A histidine stood at one edge of the site, on a helix between two arginines, offering a ring that could both form hydrogen bonds and lie against nonpolar side chains. Beyond it stretched a surface rich in leucine, valine and proline. The target was an SRPBCC family protein from Flexivirga, and the binder was a helical minibinder of 94 residues. All structures here were modelled, and the effects on binding were predicted from those models rather than measured.

The target sequence was: MSDVVLVQESSASVARLWQVATDWPGHSRFFPLTTVRVDAGSPGVDLRLHATTRIGPLRLHDPMVVTRWSPPGERGSCELRKTGRILGGRTLLEVEPVGAGSRLRWTTDVGPAPHWLRRLAVPVAKVSAIPLYRHVVRAIAREAEHD

The starting binder, our first template, was: MLEALLKIVEEVMKEPEDPDLNVLLEKLEKAKSVEEIIEVLAEGGSKFNKYLAEFIKAKEELVKAGDMTLEEVKEVISIFVEEFKEEREKYLKQ

Predicted structure:
Amino acid sequence: MSDVVLVQESSASVARLWQVATDWPGHSRFFPLTTVRVDAGSPGVDLRLHATTRIGPLRLHDPMVVTRWSPPGERGSCELRKTGRILGGRTLLEVEPVGAGSRLRWTTDVGPAPHWLRRLAVPVAKVSAIPLYRHVVRAIAREAEHD
Amino acid sequence: MLEALLKIVEEVMKEPEDPDLNVLLEKLEKAKSVEEIIEVLAEGGSKFNKYLAEFIKAKEELVKAGDMTLEEVKEVISIFVEEFKEEREKYLKQ
């Protein structure tokens, strides 16, 4: 019970959906209370991302690195791995053609938690993480559909 | 998401007084909007209530977009409160 999978279709082209989905700083528009910053460097493997989420006085830093980068011809995929100290995990983004449009598949590993949090991982994923990622993939698709 | 819970629990575990979580849950059951939930949390003076209110404020955007329901928000709060109660109990026994 460690993976959350969200699938969202879009009328946008594969190339456009990929562009929006992988514009990492643009994710700041999709994740509430979160700012995403990238280090200098080429897109692709070894690019580092830094997501910061603010909850009142708390700052939650979530550093990541791109571990796979395969932009479309027909299909695109990329993988992010969390590099922070608290929880590991990975996110896989895949874009593929569907008819005249496209489909985004967002797979994220919620990972095992410390033993005192194990009771939280599954219920929190069901009631909070899934709605959040559903919101994000829908927002990505909507933005991709507007030029 | 679990990182947010971890940080909230870590910060409030040091608080000398327990919030009155049963009264909180009773008031939240009656809430008819995310705005009311935030107001209920703001009435409490504890750090637990304040941090939870900020976390729930992010969910307001999801509810307005139709990506999350009010009942799902209430269930998130229930889970936080129940897990905080259990962890607070363990902390106080040390």

Binder helix 1 lay against target L58, L60, L117 and V124, helix 4 ran from target P57 to the histidine, H135, and helix 5 followed target L120 to S128. From a loop, binder D67 reached target R134, H135 and R138. Each variant was made from the template, the best design so far, and compared with it.

The first replacement, E61D, ranked lower. In helix 4, binder E61 had only grazed target P32 and H135. Aspartate kept the charge on a chain one carbon shorter, yet the variant could not be placed with confidence. Such faint contacts explained little, though aspartate's weaker preference for helices may have mattered.

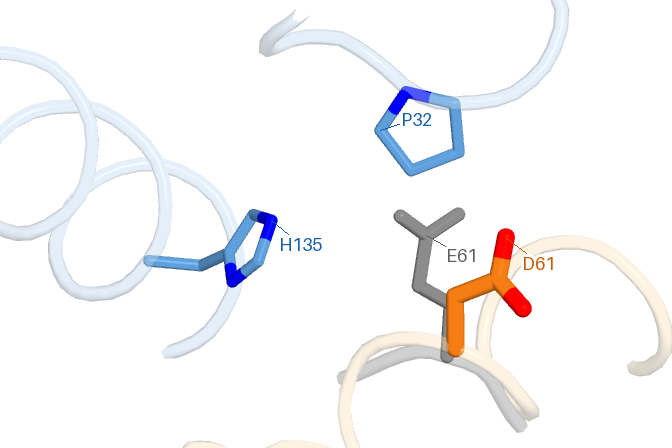
E61D beside target P32 and H135, with the old side chain in gray, the new one in orange and target residues in blue. These views use one predicted model apiece and draw its polar contacts as dashes; the text follows the consensus of the predictions, so the two can differ.

L62P was predicted to bind much more weakly. Binder L62, also in helix 4, had nestled among target P32, P131, L132 and H135, and with proline no reliable complex emerged. Proline lacks both leucine's reach and a backbone amide hydrogen, so it probably cost packing and disturbed the helix.

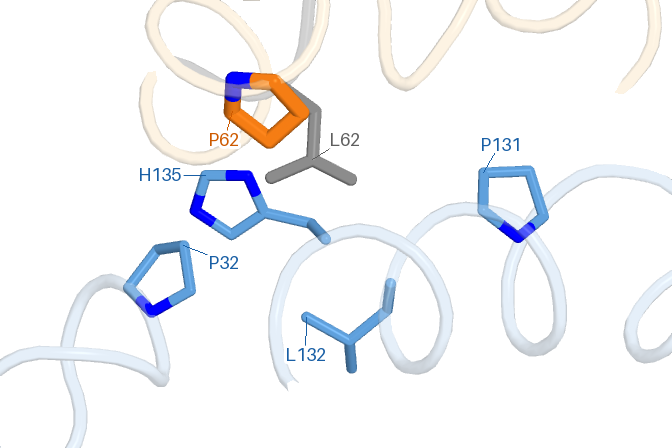
L62P laid onto the template's pose, with target P32, P131, L132 and H135.

The pair L6I and F55Q was strongly disfavored by the calculation. Binder L6 in helix 1 had rested on target L117, while F55 in helix 4 had brushed target I55 and S128. The variant's position was uncertain. Branching near the backbone or trading an aromatic ring for an amide could each have been responsible.

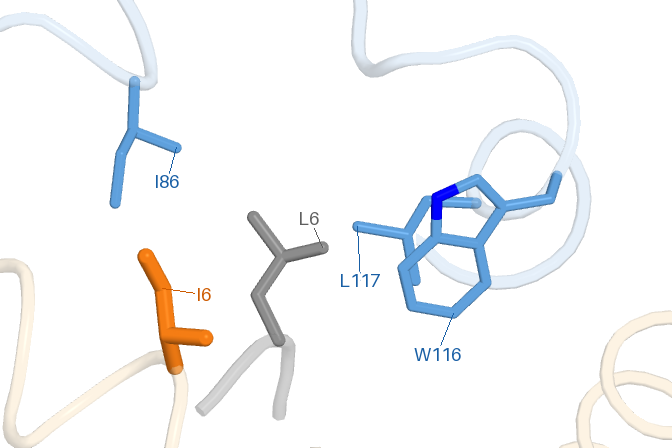
L6I overlaid on the template's pose, near target I86, W116 and L117.

With A65T, the design ranked far lower. Binder A65, at the end of helix 4, had made only glancing contact with target H135, and the variant had no dependable placement. Threonine's branched side chain may have fitted this helix end poorly, but the contacts did not show why.

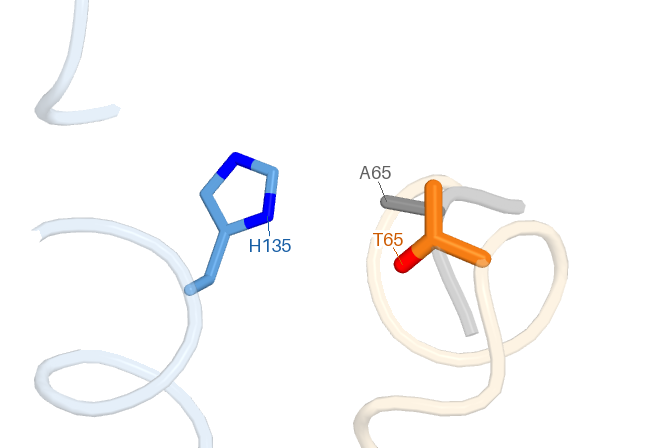
A65T next to target H135.

E72W was expected to hurt considerably. Binder E72 in helix 5 had skimmed target V127, P131 and R134. Tryptophan offered far more nonpolar surface, but no convincing arrangement resulted. Perhaps the ring was too bulky, or the negative charge had been useful near the arginine.

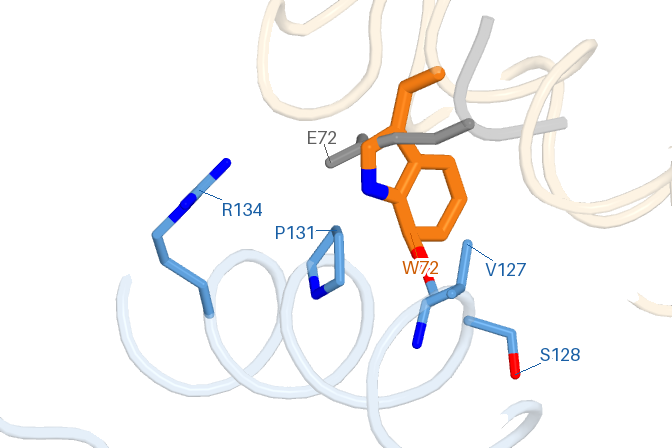
E72W with target V127, S128, P131 and R134.

Next came G66N, which ranked far below the template. Binder G66 sat in the loop after helix 4, just within reach of target R138, and the variant's binding mode was unresolved. Glycine permits unusual backbone angles, so it may have helped this turn present the neighboring D67 to the target.

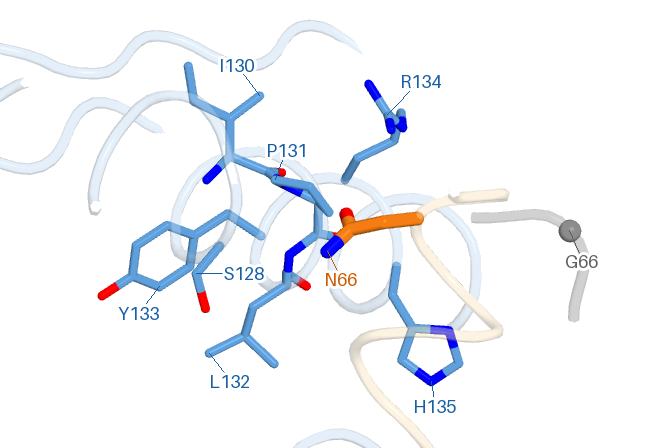
G66N superimposed on the template's pose, with target P131, L132, R134 and H135 among the residues drawn.

L2I together with Y51F left the ranking about the same, and the template was retained. In a shifted pose, binder residue 2 exchanged target L87 and A121 for I86, while residue 51 kept target L58 but lost P57. Binder E61 gained packing with target P32, and binder M1 and L5 lost theirs. Binder E3 also moved away from the like charge of target D62, so gains and losses may have cancelled.

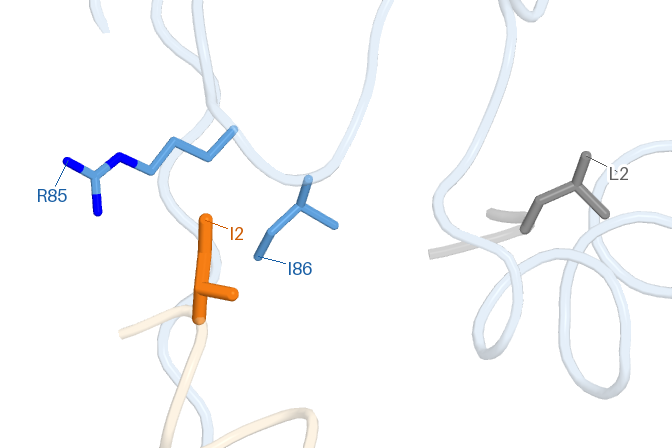
L2I near target R85 and I86, with the old binder laid onto the new pose.

The calculation strongly disfavored L6Q combined with L62R. These binder leucines had covered target L117 and the patch around target L132, respectively, and the variant could not be reliably positioned. Putting polar or charged groups against nonpolar surface was a plausible cause, though neither replacement was tested alone.

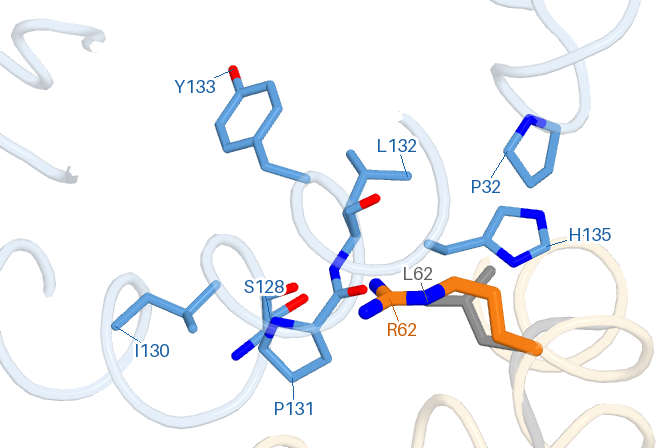
L62R set onto the template's pose, among target residues including P32, P131, L132 and H135.

A4V was predicted to bind more tightly and became the template. In helix 1, alanine had scarcely reached target I55 and L60, whereas valine packed against I55. Its two extra methyl groups apparently filled a small hydrophobic gap. Nearby, binder E3 took over from K7 against target L60, and binder L2 lost contact with target L87.

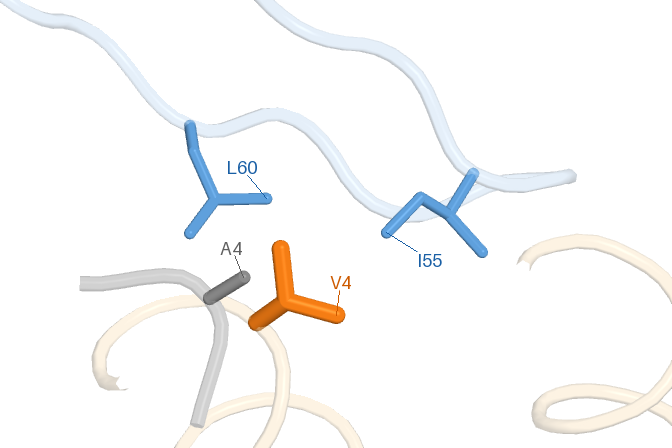
A4V beside target I55 and L60.

On that template, M68L ranked much lower. Binder M68, in the loop before helix 5, had leaned on target P131, and leucine gave no trustworthy complex. Since both residues are hydrophobic, the difference may have been shape, with slender, flexible methionine fitting where a forked chain could not.

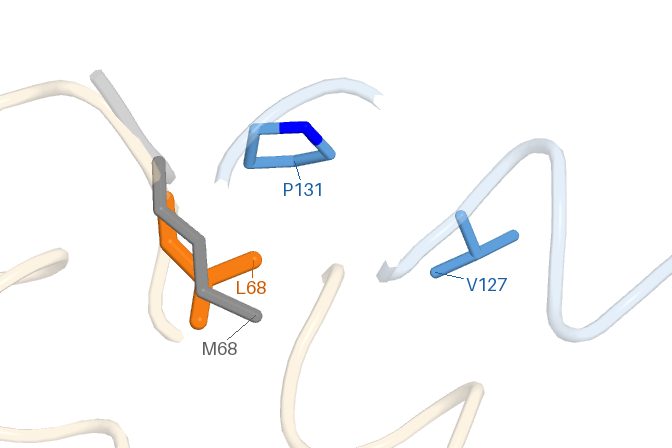
M68L with target V127 and P131.

Much weaker binding was predicted for L2K with L5P. Binder L2 had been tucked against target L117, L120 and V124, while binder L5 lightly touched target L120. The new interface could not be defined. A charge on that oily patch and a proline in helix 1 were both reasonable suspects.

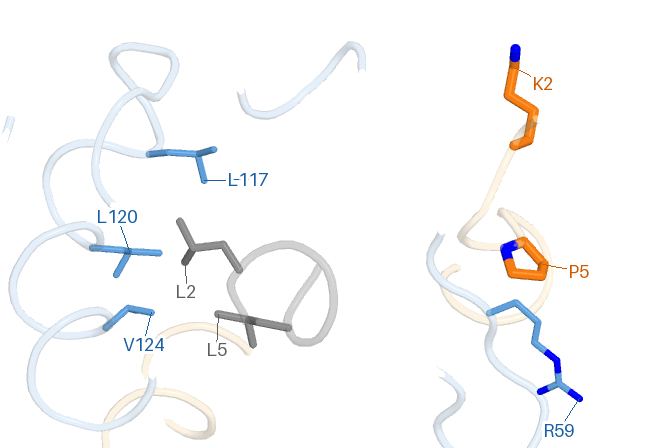
L2K and L5P laid onto the template's pose, with target R59, L117, L120 and V124.

The variant carrying V4K and E75K also ranked far lower. Binder V4 had met target I55, and binder E75 had lain along target V127, but the lysine variant lacked a clear placement. Either charge may have been unwelcome on a nonpolar site already bordered by arginines.

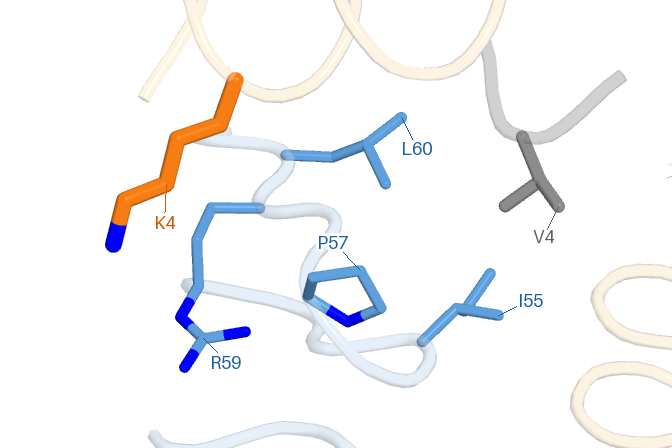
V4K overlaid on the template's pose, near target I55, P57, R59 and L60.

Y51F, now on its own, was expected to hurt. Phenylalanine in helix 4 still covered target P57 and L58, as tyrosine had. Elsewhere, binder L2 lost target V124, binder K7 replaced E3 against target L60, and binder E61 gained target P32. These contacts gave no clear role to the missing hydroxyl. As the earlier pairing with L2I had been neutral, its value may have depended on context.

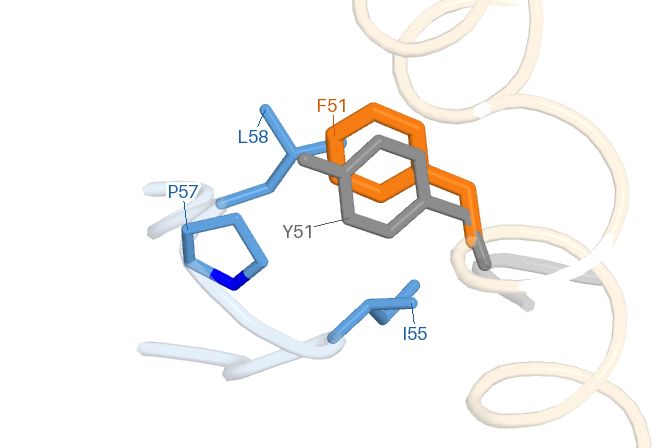
Y51F with target I55, P57 and L58.

M13L and A58G together were favored by the calculation, and both were carried forward. Binder residue 13 in helix 1 had no lasting target contact before or after. In helix 4, binder A58 had packed against target L33, whereas glycine only grazed P32 and L33. Binder L2 also lost target V124. The contacts did not explain the gain, and neither replacement could be credited separately.

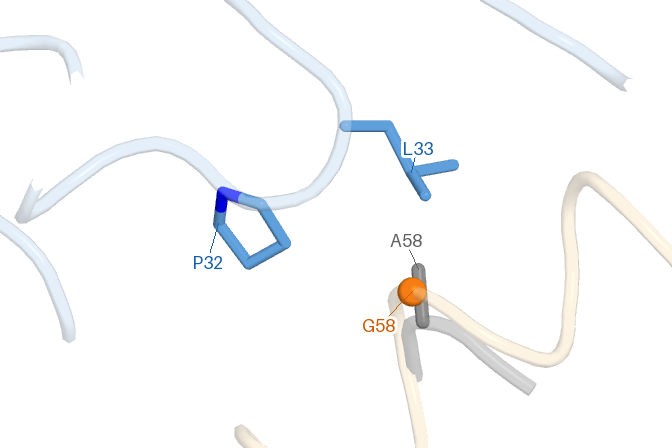
A58G beside target P32 and L33.

E3K with F55Y was predicted to weaken binding greatly. In this template, binder E3 lay against target L60 and L87 and formed a salt bridge with target K82, despite the nearby negative charge of target D62. Binder F55 rested on target I55. The variant's pose was uncertain. Reversing the charge may have sacrificed the salt bridge, or the added hydroxyl may have been hard to bury.

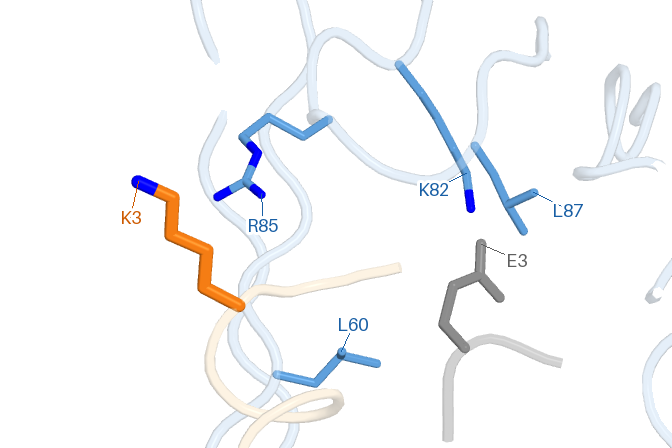
E3K superimposed on the template's pose, with target L60, K82, R85 and L87.

P19V with V76L ranked higher, and the pair entered the template. Binder residue 19, in a loop, made no steady contact in either form. In helix 5, L76 met target V127 and S128 just as valine had, while binder M1 gained target V124 and binder L2 gained target L120 and V124. Leucine's longer reach and greater liking for helices may have improved the seating, although the loop replacement could also have been responsible.

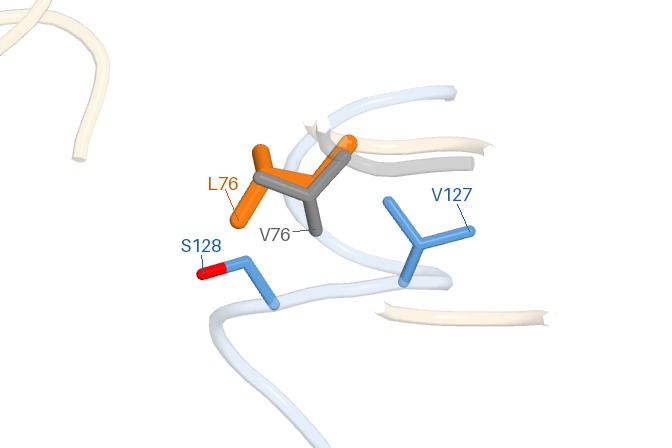
V76L next to target V127 and S128.

Y51A combined with E87L was expected to hurt substantially. Binder Y51 had covered target P57 and L58, but alanine merely brushed I55 and L58. In helix 5, the binder's new L87 turned a faint contact with target W116 into packing. Binder V4 and L62 also gained contacts, while binder E72 lost target V127 and binder K90 approached the like charge of target R119. Losing the ring or adding repulsion may have outweighed the new packing.

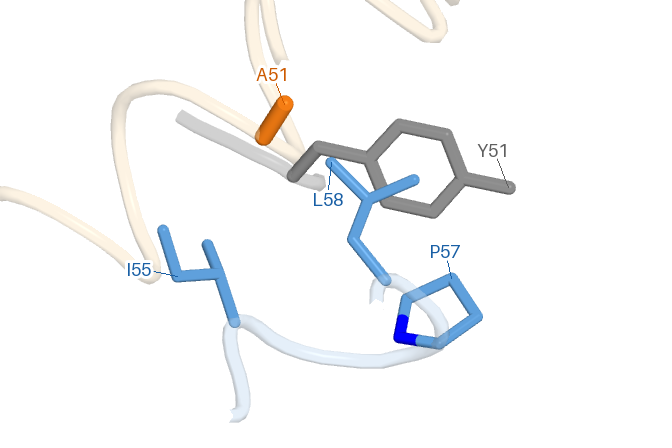
Y51A with target I55, P57 and L58.

V4K paired with F48A ranked far lower. Binder V4 had packed against target I55, whereas F48 in binder helix 4 had no persistent target contact, and the variant could not be placed convincingly. Lysine again may have suited the nonpolar patch poorly, but removing phenylalanine could also have loosened the binder's own fold.

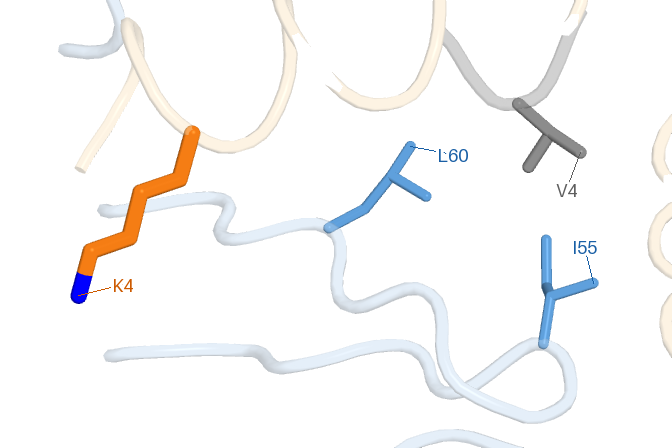
V4K set onto the template's pose, beside target I55 and L60.

The best design therefore carried A4V, M13L, P19V, A58G and V76L. It ranked far above the starting binder, and its interface was predicted with confidence.

Its sequence was: MLEVLLKIVEEVLKEPEDVDLNVLLEKLEKAKSVEEIIEVLAEGGSKFNKYLAEFIKGKEELVKAGDMTLEEVKELISIFVEEFKEEREKYLKQ

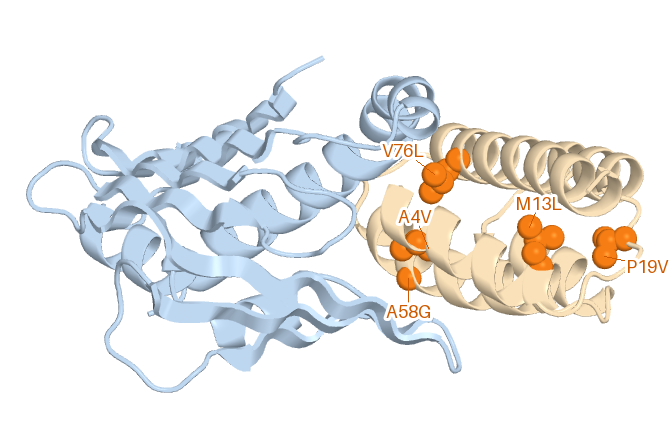
The whole final complex, with the target in pale blue, the binder in pale orange and the side chains that differ from the start as orange spheres.

What the predictions favored against this target was a closely fitted hydrophobic face with polar partners at its rim. Binder L2 and L6 covered the patch around target L117. Binder V4, Y51 and F55 covered target I55 to L58, with a compact nonpolar side chain preferred at position 4 and tyrosine at 51. Binder L62 and M68 supplied leucine and flexible methionine around target P131 and L132, and binder L76 and I79 laid aliphatic chains along target P123 to S128. At the rim, binder D67 met target H135 and R138, and binder E83 and E86 paired with target R119, although those acids were never varied. Of the retained replacements, only A4V was shown to be favored on its own.

The predictions argued for leaving the end of binder helix 4 and its loop alone, since even conservative replacements at 61 and 68 ranked lower, and for avoiding tryptophan at 72. They also disfavored proline in the contacting helices and, less certainly because the replacements came in pairs, new positive charges on the binding face and the removal of aromatic rings from helix 4.